# Editing a nanobody against a bacterial ribonuclease P protein

A phenylalanine on a helix, with charged residues close by in the sequence, was the landmark of this site on the protein component of bacterial ribonuclease P. The binder was a 119-residue nanobody, numbered here sequentially along its chain. All structures and outcomes came from computational prediction rather than measurement, and real binding may differ.

Target sequence: MKKFALEKQQRIKREAEFKKIMEKGKSYADKYLVVYVLEKSSQINPLTSSSKEVTQEGESRLPRMGLSVSRRIGKAVIRNRIKRWMREVFRLHQSRLKDRMEIILIARSSAKELVDYFEMEKRILHLWGKARIVRN

Starting nanobody: QVKLQESGGGLVQPGESLTLSCAVSVRTFSIFRVGWYRQAPGKQREMVASIFNNGNTEYLDSVKGRFTVSRDNTKNTVKLQMNSLKPEDTAIYYCNADFVSARGATDYWGQGTQVTVSS

This is the structural model for those sequences.
Amino acid sequence: MKKFALEKQQRIKREAEFKKIMEKGKSYADKYLVVYVLEKSSQINPLTSSSKEVTQEGESRLPRMGLSVSRRIGKAVIRNRIKRWMREVFRLHQSRLKDRMEIILIARSSAKELVDYFEMEKRILHLWGKARIVRN
Amino acid sequence: QVKLQESGGGLVQPGESLTLSCAVSVRTFSIFRVGWYRQAPGKQREMVASIFNNGNTEYLDSVKGRFTVSRDNTKNTVKLQMNSLKPEDTAIYYCNADFVSARGATDYWGQGTQVTVSS
Repeated sequence: MKKFALEKQQRIKREAEFKKIMEKGKSYADKYLVVYVLEKSSQINPLTSSSKEVTQEGESRLPRMGLSVSRRIGKAVIRNRIKRWMREVFRLHQSRLKDRMEIILIARSSAKELVDYFEMEKRILHLWGKARIVRN
Repeated sequence: QVKLQESGGGLVQPGESLTLSCAVSVRTFSIFRVGWYRQAPGKQREMVASIFNNGNTEYLDSVKGRFTVSRDNTKNTVKLQMNSLKPEDTAIYYCNADFVSARGATDYWGQGTQVTVSS
């Protein structure tokens, strides 16, 4: 049973979505990472029956995340390892996030200094707290 | 494409001030950070100050309180105000812009501008 599965719709992969989130969202950073956060607005049409709420609200409660890793980190093997840690943190901890969050997470060149998953986890959870996107 | 051009370097006496400017020309990608780096002879390049597109800033500890990074009103220029300059601040100063796409993040460098603080 997959307790923490990441659905395909939760991945942000299109350039237009990256640009929108970075232009409209708020950003937070530490030495290793930059995060952009944007709450997807929900739309409820008051002229529609309550049983037919706006599709976006009903379909979009799950958080979504896109990744970008600095080429200065190193070769593709190293960059892919860092991407894997970033995805895994999101997969395992996404239930902590508020509804409808869209997140772009950027690994800066200093992220090559992180030696394992647990260091990445600590940095990401700290930034999520700083961005106030974690449930109380 | 991205083009960065630094200006404002020069020779000054200790305690004086300089303002560096980085003109940033970009057409396609979102820049999320512009940073100032410096490199003294025989030393490694180090980050001095940076500004994120949300206005947040970062500083090297040894320049905090003396240096201020800001964006120009036109949004095409990032400035580094350097006050209370010391001989240890002597270096070539480089502008660096980080940008991101869905396929990765990368960066561009300017050519550098010399700052010399006489001893």

That phenylalanine, target F18, shared its helix with E15, K19, M22 and E23. Nearby strands supplied V34, Y36 and I106, while R72 and R108 added positive charge. Each trial made one edit to the parent sequence, meaning the best design up to that point.

## Trial 1: A102L

Binding-wise, the A102L variant was predicted to be severely impaired. In CDR3, the alanine had rested against target E15 and F18, with its backbone hydrogen-bonded to E15. With leucine, the complex could not be placed reliably, perhaps because this pose left little room there.

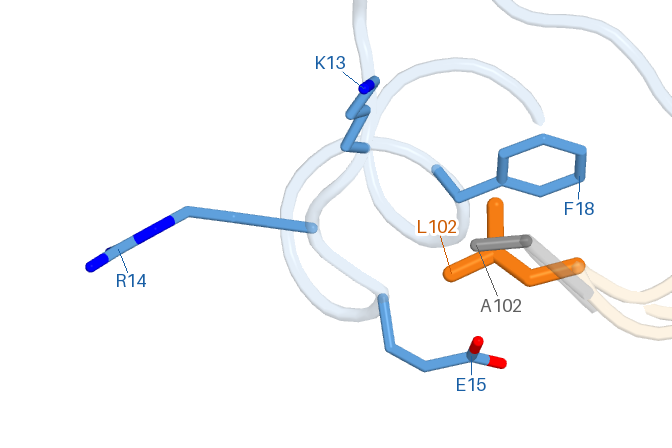
A102L near target K13, R14, E15 and F18, with the old side chain gray, the new one orange and target residues blue. In every panel, a dashed line is a polar contact in that particular model; the description keeps to bonds found in a majority of the models.

## Trial 2: A102S

The A102S variant was modelled as a looser binder than the parent sequence. Serine added only a hydroxyl to the alanine beside target E15 and F18, yet the pose again became uncertain. Bulk alone therefore seemed an incomplete explanation, and alanine stayed.

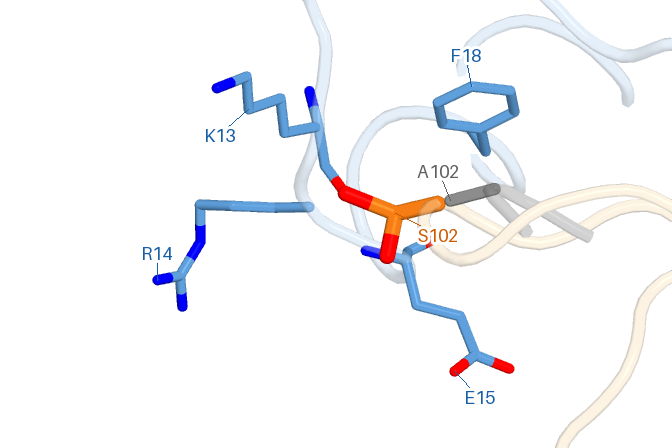
A102S with target K13, R14, E15 and F18.

## Trial 3: N54L

With N54L introduced, the computed verdict was improvement. The CDR2 asparagine had hydrogen-bonded to target S27, including its backbone. Leucine instead packed against K26, S27 and Y36, where a lysine's aliphatic stem and an aromatic ring plausibly suited a nonpolar partner.

The pose also shifted. Binder T28 met target K19, S30 hydrogen-bonded to target E23, R33 left the like-charged target R108, and A102 lost touch with target E15. The gain may have owed something to this rearrangement, and N54L was carried forward.

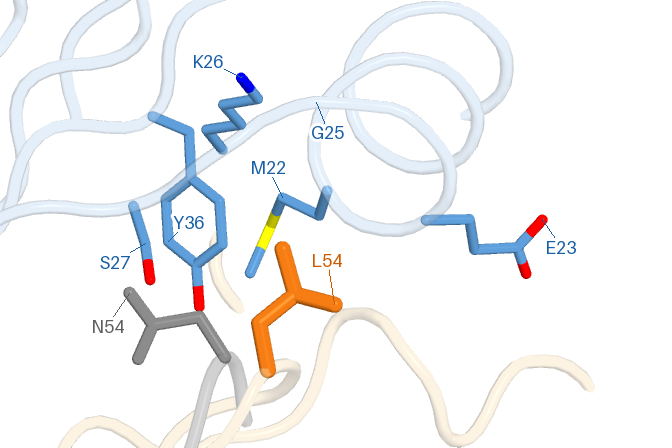
N54L among target M22, E23, G25, K26, S27 and Y36.

## Trial 4: S30Y

When the binder carried S30Y, its predicted affinity fell sharply. The CDR1 serine had sat against target E23 and hydrogen-bonded to it, whereas tyrosine gave no dependable pose. Its ring was probably too large for so close an approach to the helix.

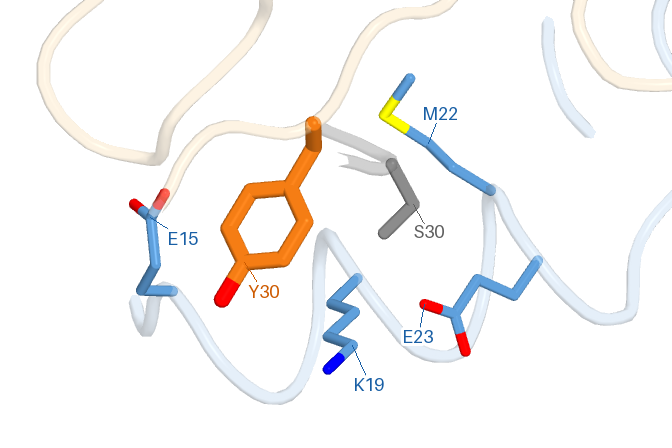
S30Y with target E15, K19, M22 and E23.

## Trial 5: T28I

Following T28I, the modelled complex showed greatly impaired binding. The CDR1 threonine had leaned on target K19, but the isoleucine variant could not be positioned with confidence. Both side chains are β-branched, so lost polarity or added bulk may have mattered.

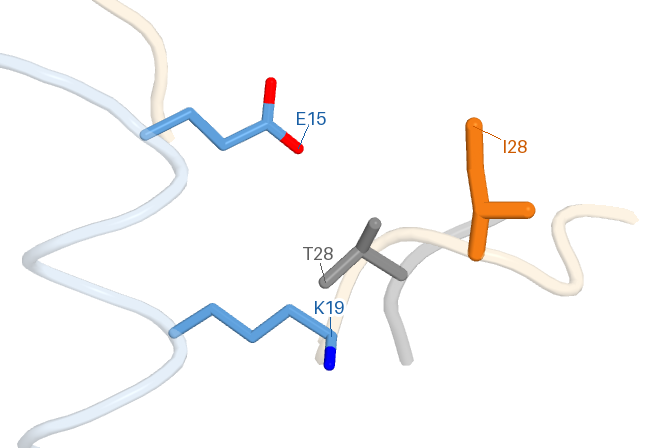
T28I, with the variant laid onto the earlier design's pose, beside target E15 and K19.

## Trial 6: T28P

In binding terms, the T28P variant was predicted to be much weaker. Threonine's contact with target K19 disappeared, and the nanobody adopted a different pose in which proline made no lasting contact. Proline removed a polar group and restricted the backbone, either of which could have unsettled CDR1. Threonine remained.

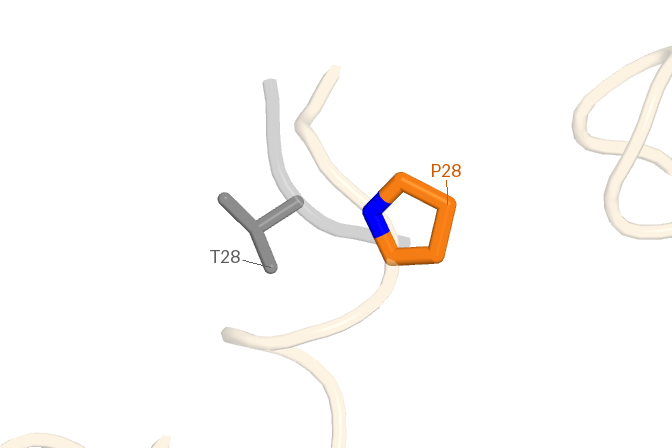
T28P, with the old binder laid onto the new pose and no target residue close enough to draw.

## Trial 7: N56T

The N56T variant was modelled as tighter than the parent sequence. The CDR2 asparagine had hydrogen-bonded to target S27, while threonine only grazed S27, A29, V34 and R108, which hardly explained the gain.

The benefit may have been indirect. Binder E58 gained a hydrogen bond to target S109, and N53 bonded to target Y36 through its side chain instead of its backbone. Binder R33 withdrew from target R72, easing a likely repulsion, and D107 formed a salt bridge with that arginine. N56T was kept.

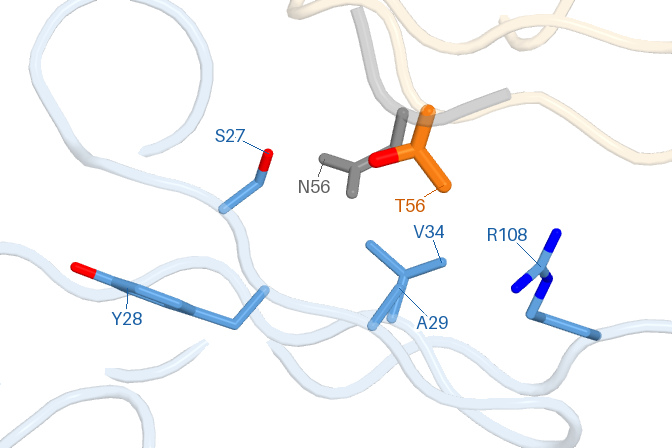
N56T with target S27, Y28, A29, V34 and R108.

## Trial 8: F99R

For F99R, the predicted verdict was better binding. The CDR3 phenylalanine had lain against target E15 without offering its carboxylate a charged partner. Arginine formed a salt bridge with it, the likeliest source of the gain, and binder R33 also acquired a hydrogen bond to the backbone of target A107. The parent sequence now held N54L, N56T and F99R.

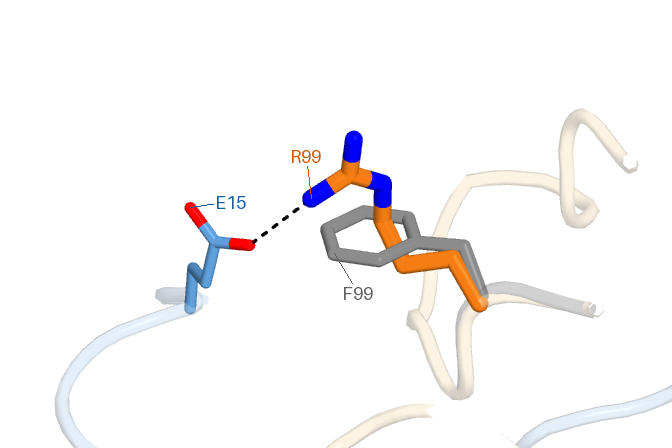
F99R beside target E15.

## Trial 9: D98N

With D98N in the binder, computed affinity dropped steeply. The CDR3 aspartate had hydrogen-bonded to target S70, but the similarly shaped asparagine held no stable contact. The pose shifted, taking binder I31 off target E15 and F18 and moving R33 from target A107 toward the like-charged R108. New contacts from binder F52 and N53 did not compensate. The negative charge probably mattered beside this basic stretch of the target.

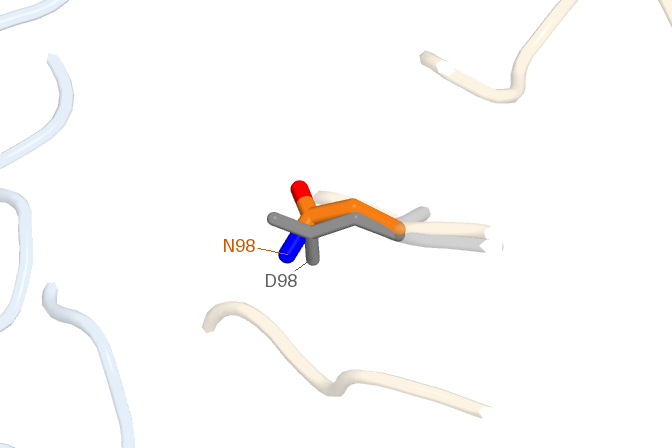
D98N, with the old binder laid onto the new pose and no target residue near enough to show.

## Trial 10: I31Y

After I31Y, the complex showed far poorer predicted binding. The CDR1 isoleucine had nestled against target E15, F18, K19 and M22. Tyrosine kept K19 and M22 and hydrogen-bonded to E15, but no longer packed on E15 or F18. The new bond was apparently a poor exchange for a compact hydrophobic fit.

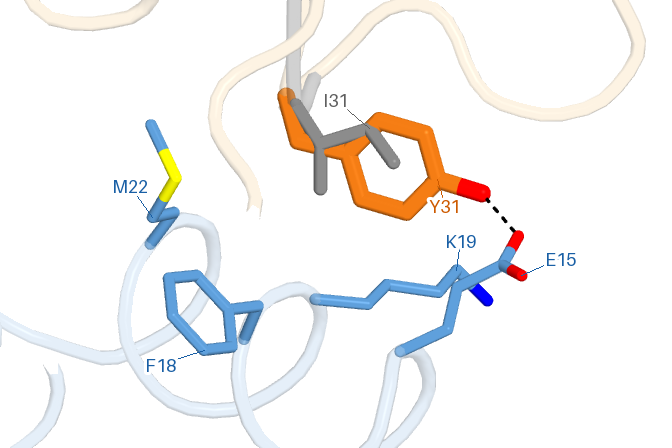
I31Y against target E15, F18, K19 and M22.

## Trial 11: S30R

Binding of the S30R variant was predicted to be badly impaired. Arginine still touched target E23, but lost serine's hydrogen bond and formed no salt bridge. Binder I31 also left target F18, and framework W109 left target R72. As with tyrosine, the position seemed too confined for a large side chain, even one of complementary charge.

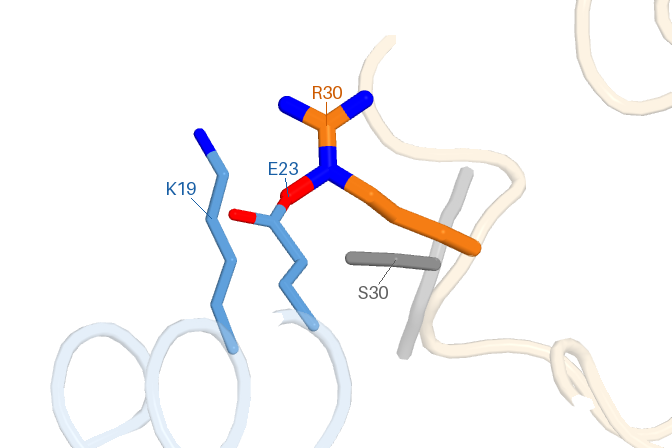
S30R with target K19 and E23.

## Trial 12: A102Y

The A102Y variant was modelled as on par with the parent sequence. By now the alanine lay against target K13 and F18, and tyrosine kept the same partners. The position's altered surroundings may have explained why a ring was tolerated where leucine earlier was not. With no gain, alanine stayed.

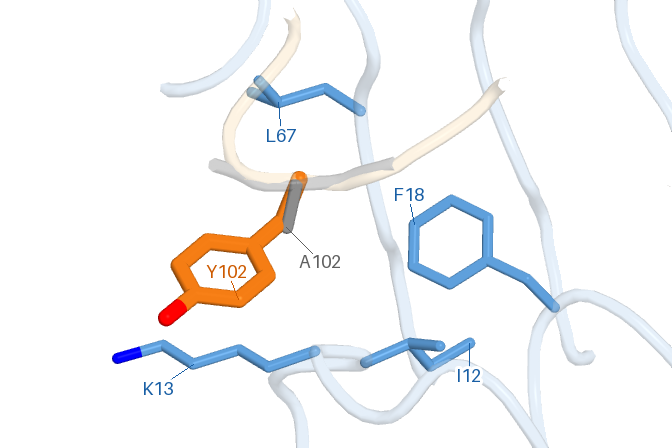
A102Y among target I12, K13, F18 and L67.

## Trial 13: R33K

On introducing R33K, the computed verdict was essentially no change. The CDR1 arginine had hydrogen-bonded to the backbone of target A107, whereas lysine found no consistent partner. That bond thus appeared dispensable, though the parent sequence kept arginine.

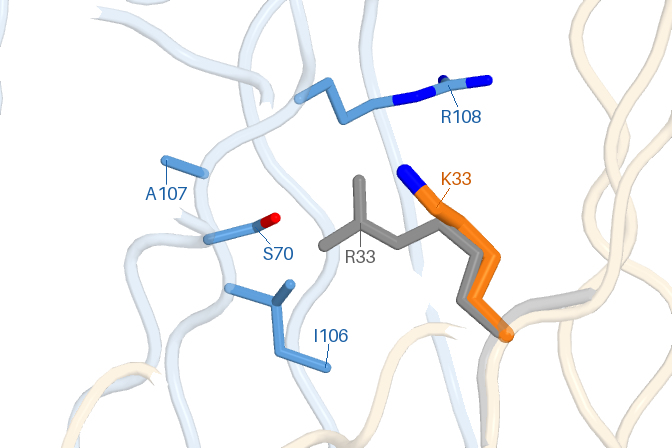
R33K near target S70, I106, A107 and R108.

## Trial 14: T28D

When the binder carried T28D, its expected affinity held steady. Aspartate preserved threonine's packing on target K19 and added a salt bridge to it. However, it also approached the like-charged target E15, and binder I31 lost target F18, so the effects may have cancelled. The edit was not adopted, but alongside isoleucine and proline it suggested a preference for small polar residues.

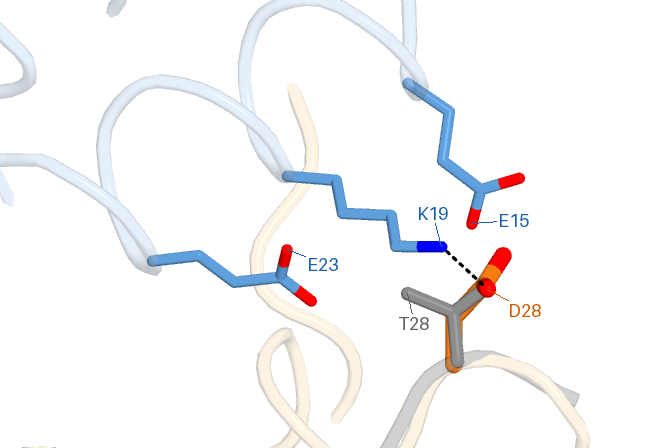
T28D with target E15, K19 and E23.

## Trial 15: A102S

Following A102S, this time in the later parent sequence, predicted binding was about the same. Serine retained alanine's packing on target K13 and F18 and hydrogen-bonded to the K13 backbone, while binder R33 lost its bond to target A107. Alanine was retained. The same edit had been harmful in the starting design, so its effect evidently depended on context.

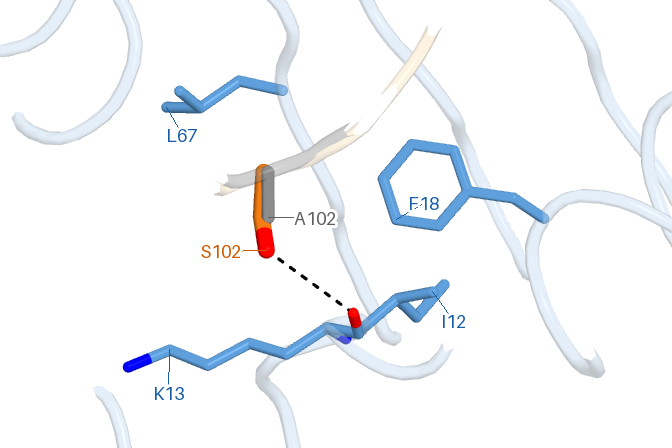
A102S with target I12, K13, F18 and L67.

## Trial 16: R33Y

As for binding, the R33Y variant was predicted to be far worse. Tyrosine gave up arginine's bond to target A107 and merely brushed target R72. Binder E58 lost its bond to target S109, N53 reverted to a backbone bond with target Y36, and T56 gained a bond to target S27. Since lysine had also lost the A107 bond without penalty, the rigid ring or missing charge was the likelier cause.

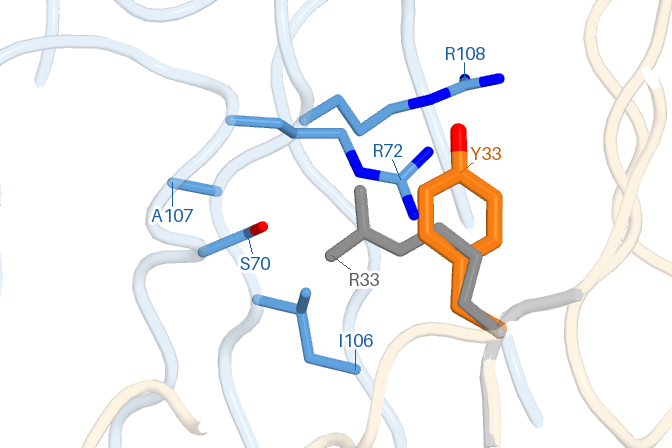
R33Y near target S70, R72, I106, A107 and R108.

## Trial 17: D98S

The D98S variant was modelled as much looser than the parent sequence. Serine did not maintain aspartate's hydrogen bond to target S70. Binder R33 and N53 lost their bonds to target A107 and Y36, and R99 lost its salt bridge with target E15. With both neutral replacements faring badly, the carboxylate appeared to help organize the wider interface.

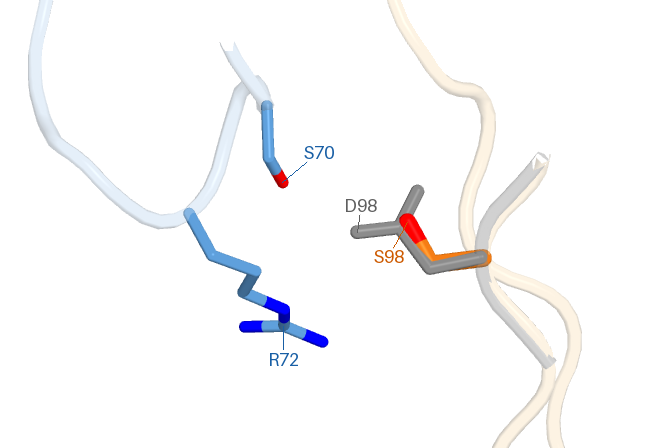
D98S with target S70 and R72.

## What the predictions favored

The best design carried N54L, N56T and F99R. It had a confidently modelled interface and was predicted to bind far better than the starting nanobody.

Final sequence: QVKLQESGGGLVQPGESLTLSCAVSVRTFSIFRVGWYRQAPGKQREMVASIFNLGTTEYLDSVKGRFTVSRDNTKNTVKLQMNSLKPEDTAIYYCNADRVSARGATDYWGQGTQVTVSS

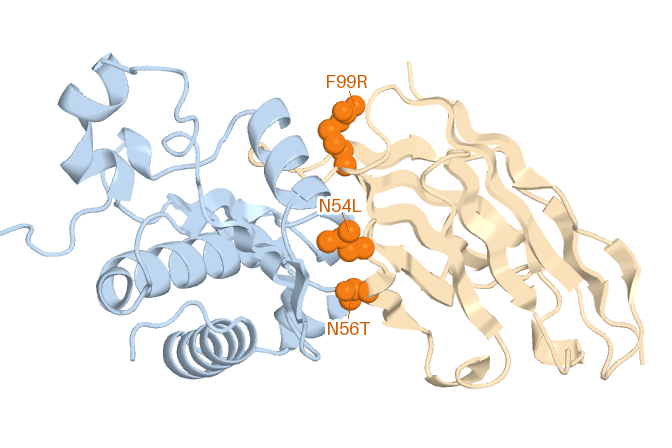
The whole final complex, with the target pale blue, the binder pale orange and side chains that differ from the start as orange spheres.

The predictions favored hydrophobic cover for the target's helix and strands: binder I31 and V100 against F18 and M22, F52 against V34, Y36 and I106, and L54 against K26 and Y36. Around this core, binder R99 paired with target E15, E58 with target R108, and D107 with target R72, while binder D98 hydrogen-bonded to target S70. Of these, V100, F52, E58 and D107 were never edited, so their roles rested on modelled contacts alone.

Elsewhere on the binder, the predictions favored a small polar residue at 28, serine at 30, a flexible basic residue at 33 and threonine at 56. Position 102 tolerated change only in the later design. They argued against large side chains at 30, tyrosine at 31 or 33, isoleucine or proline at 28, and removing the negative charge at 98.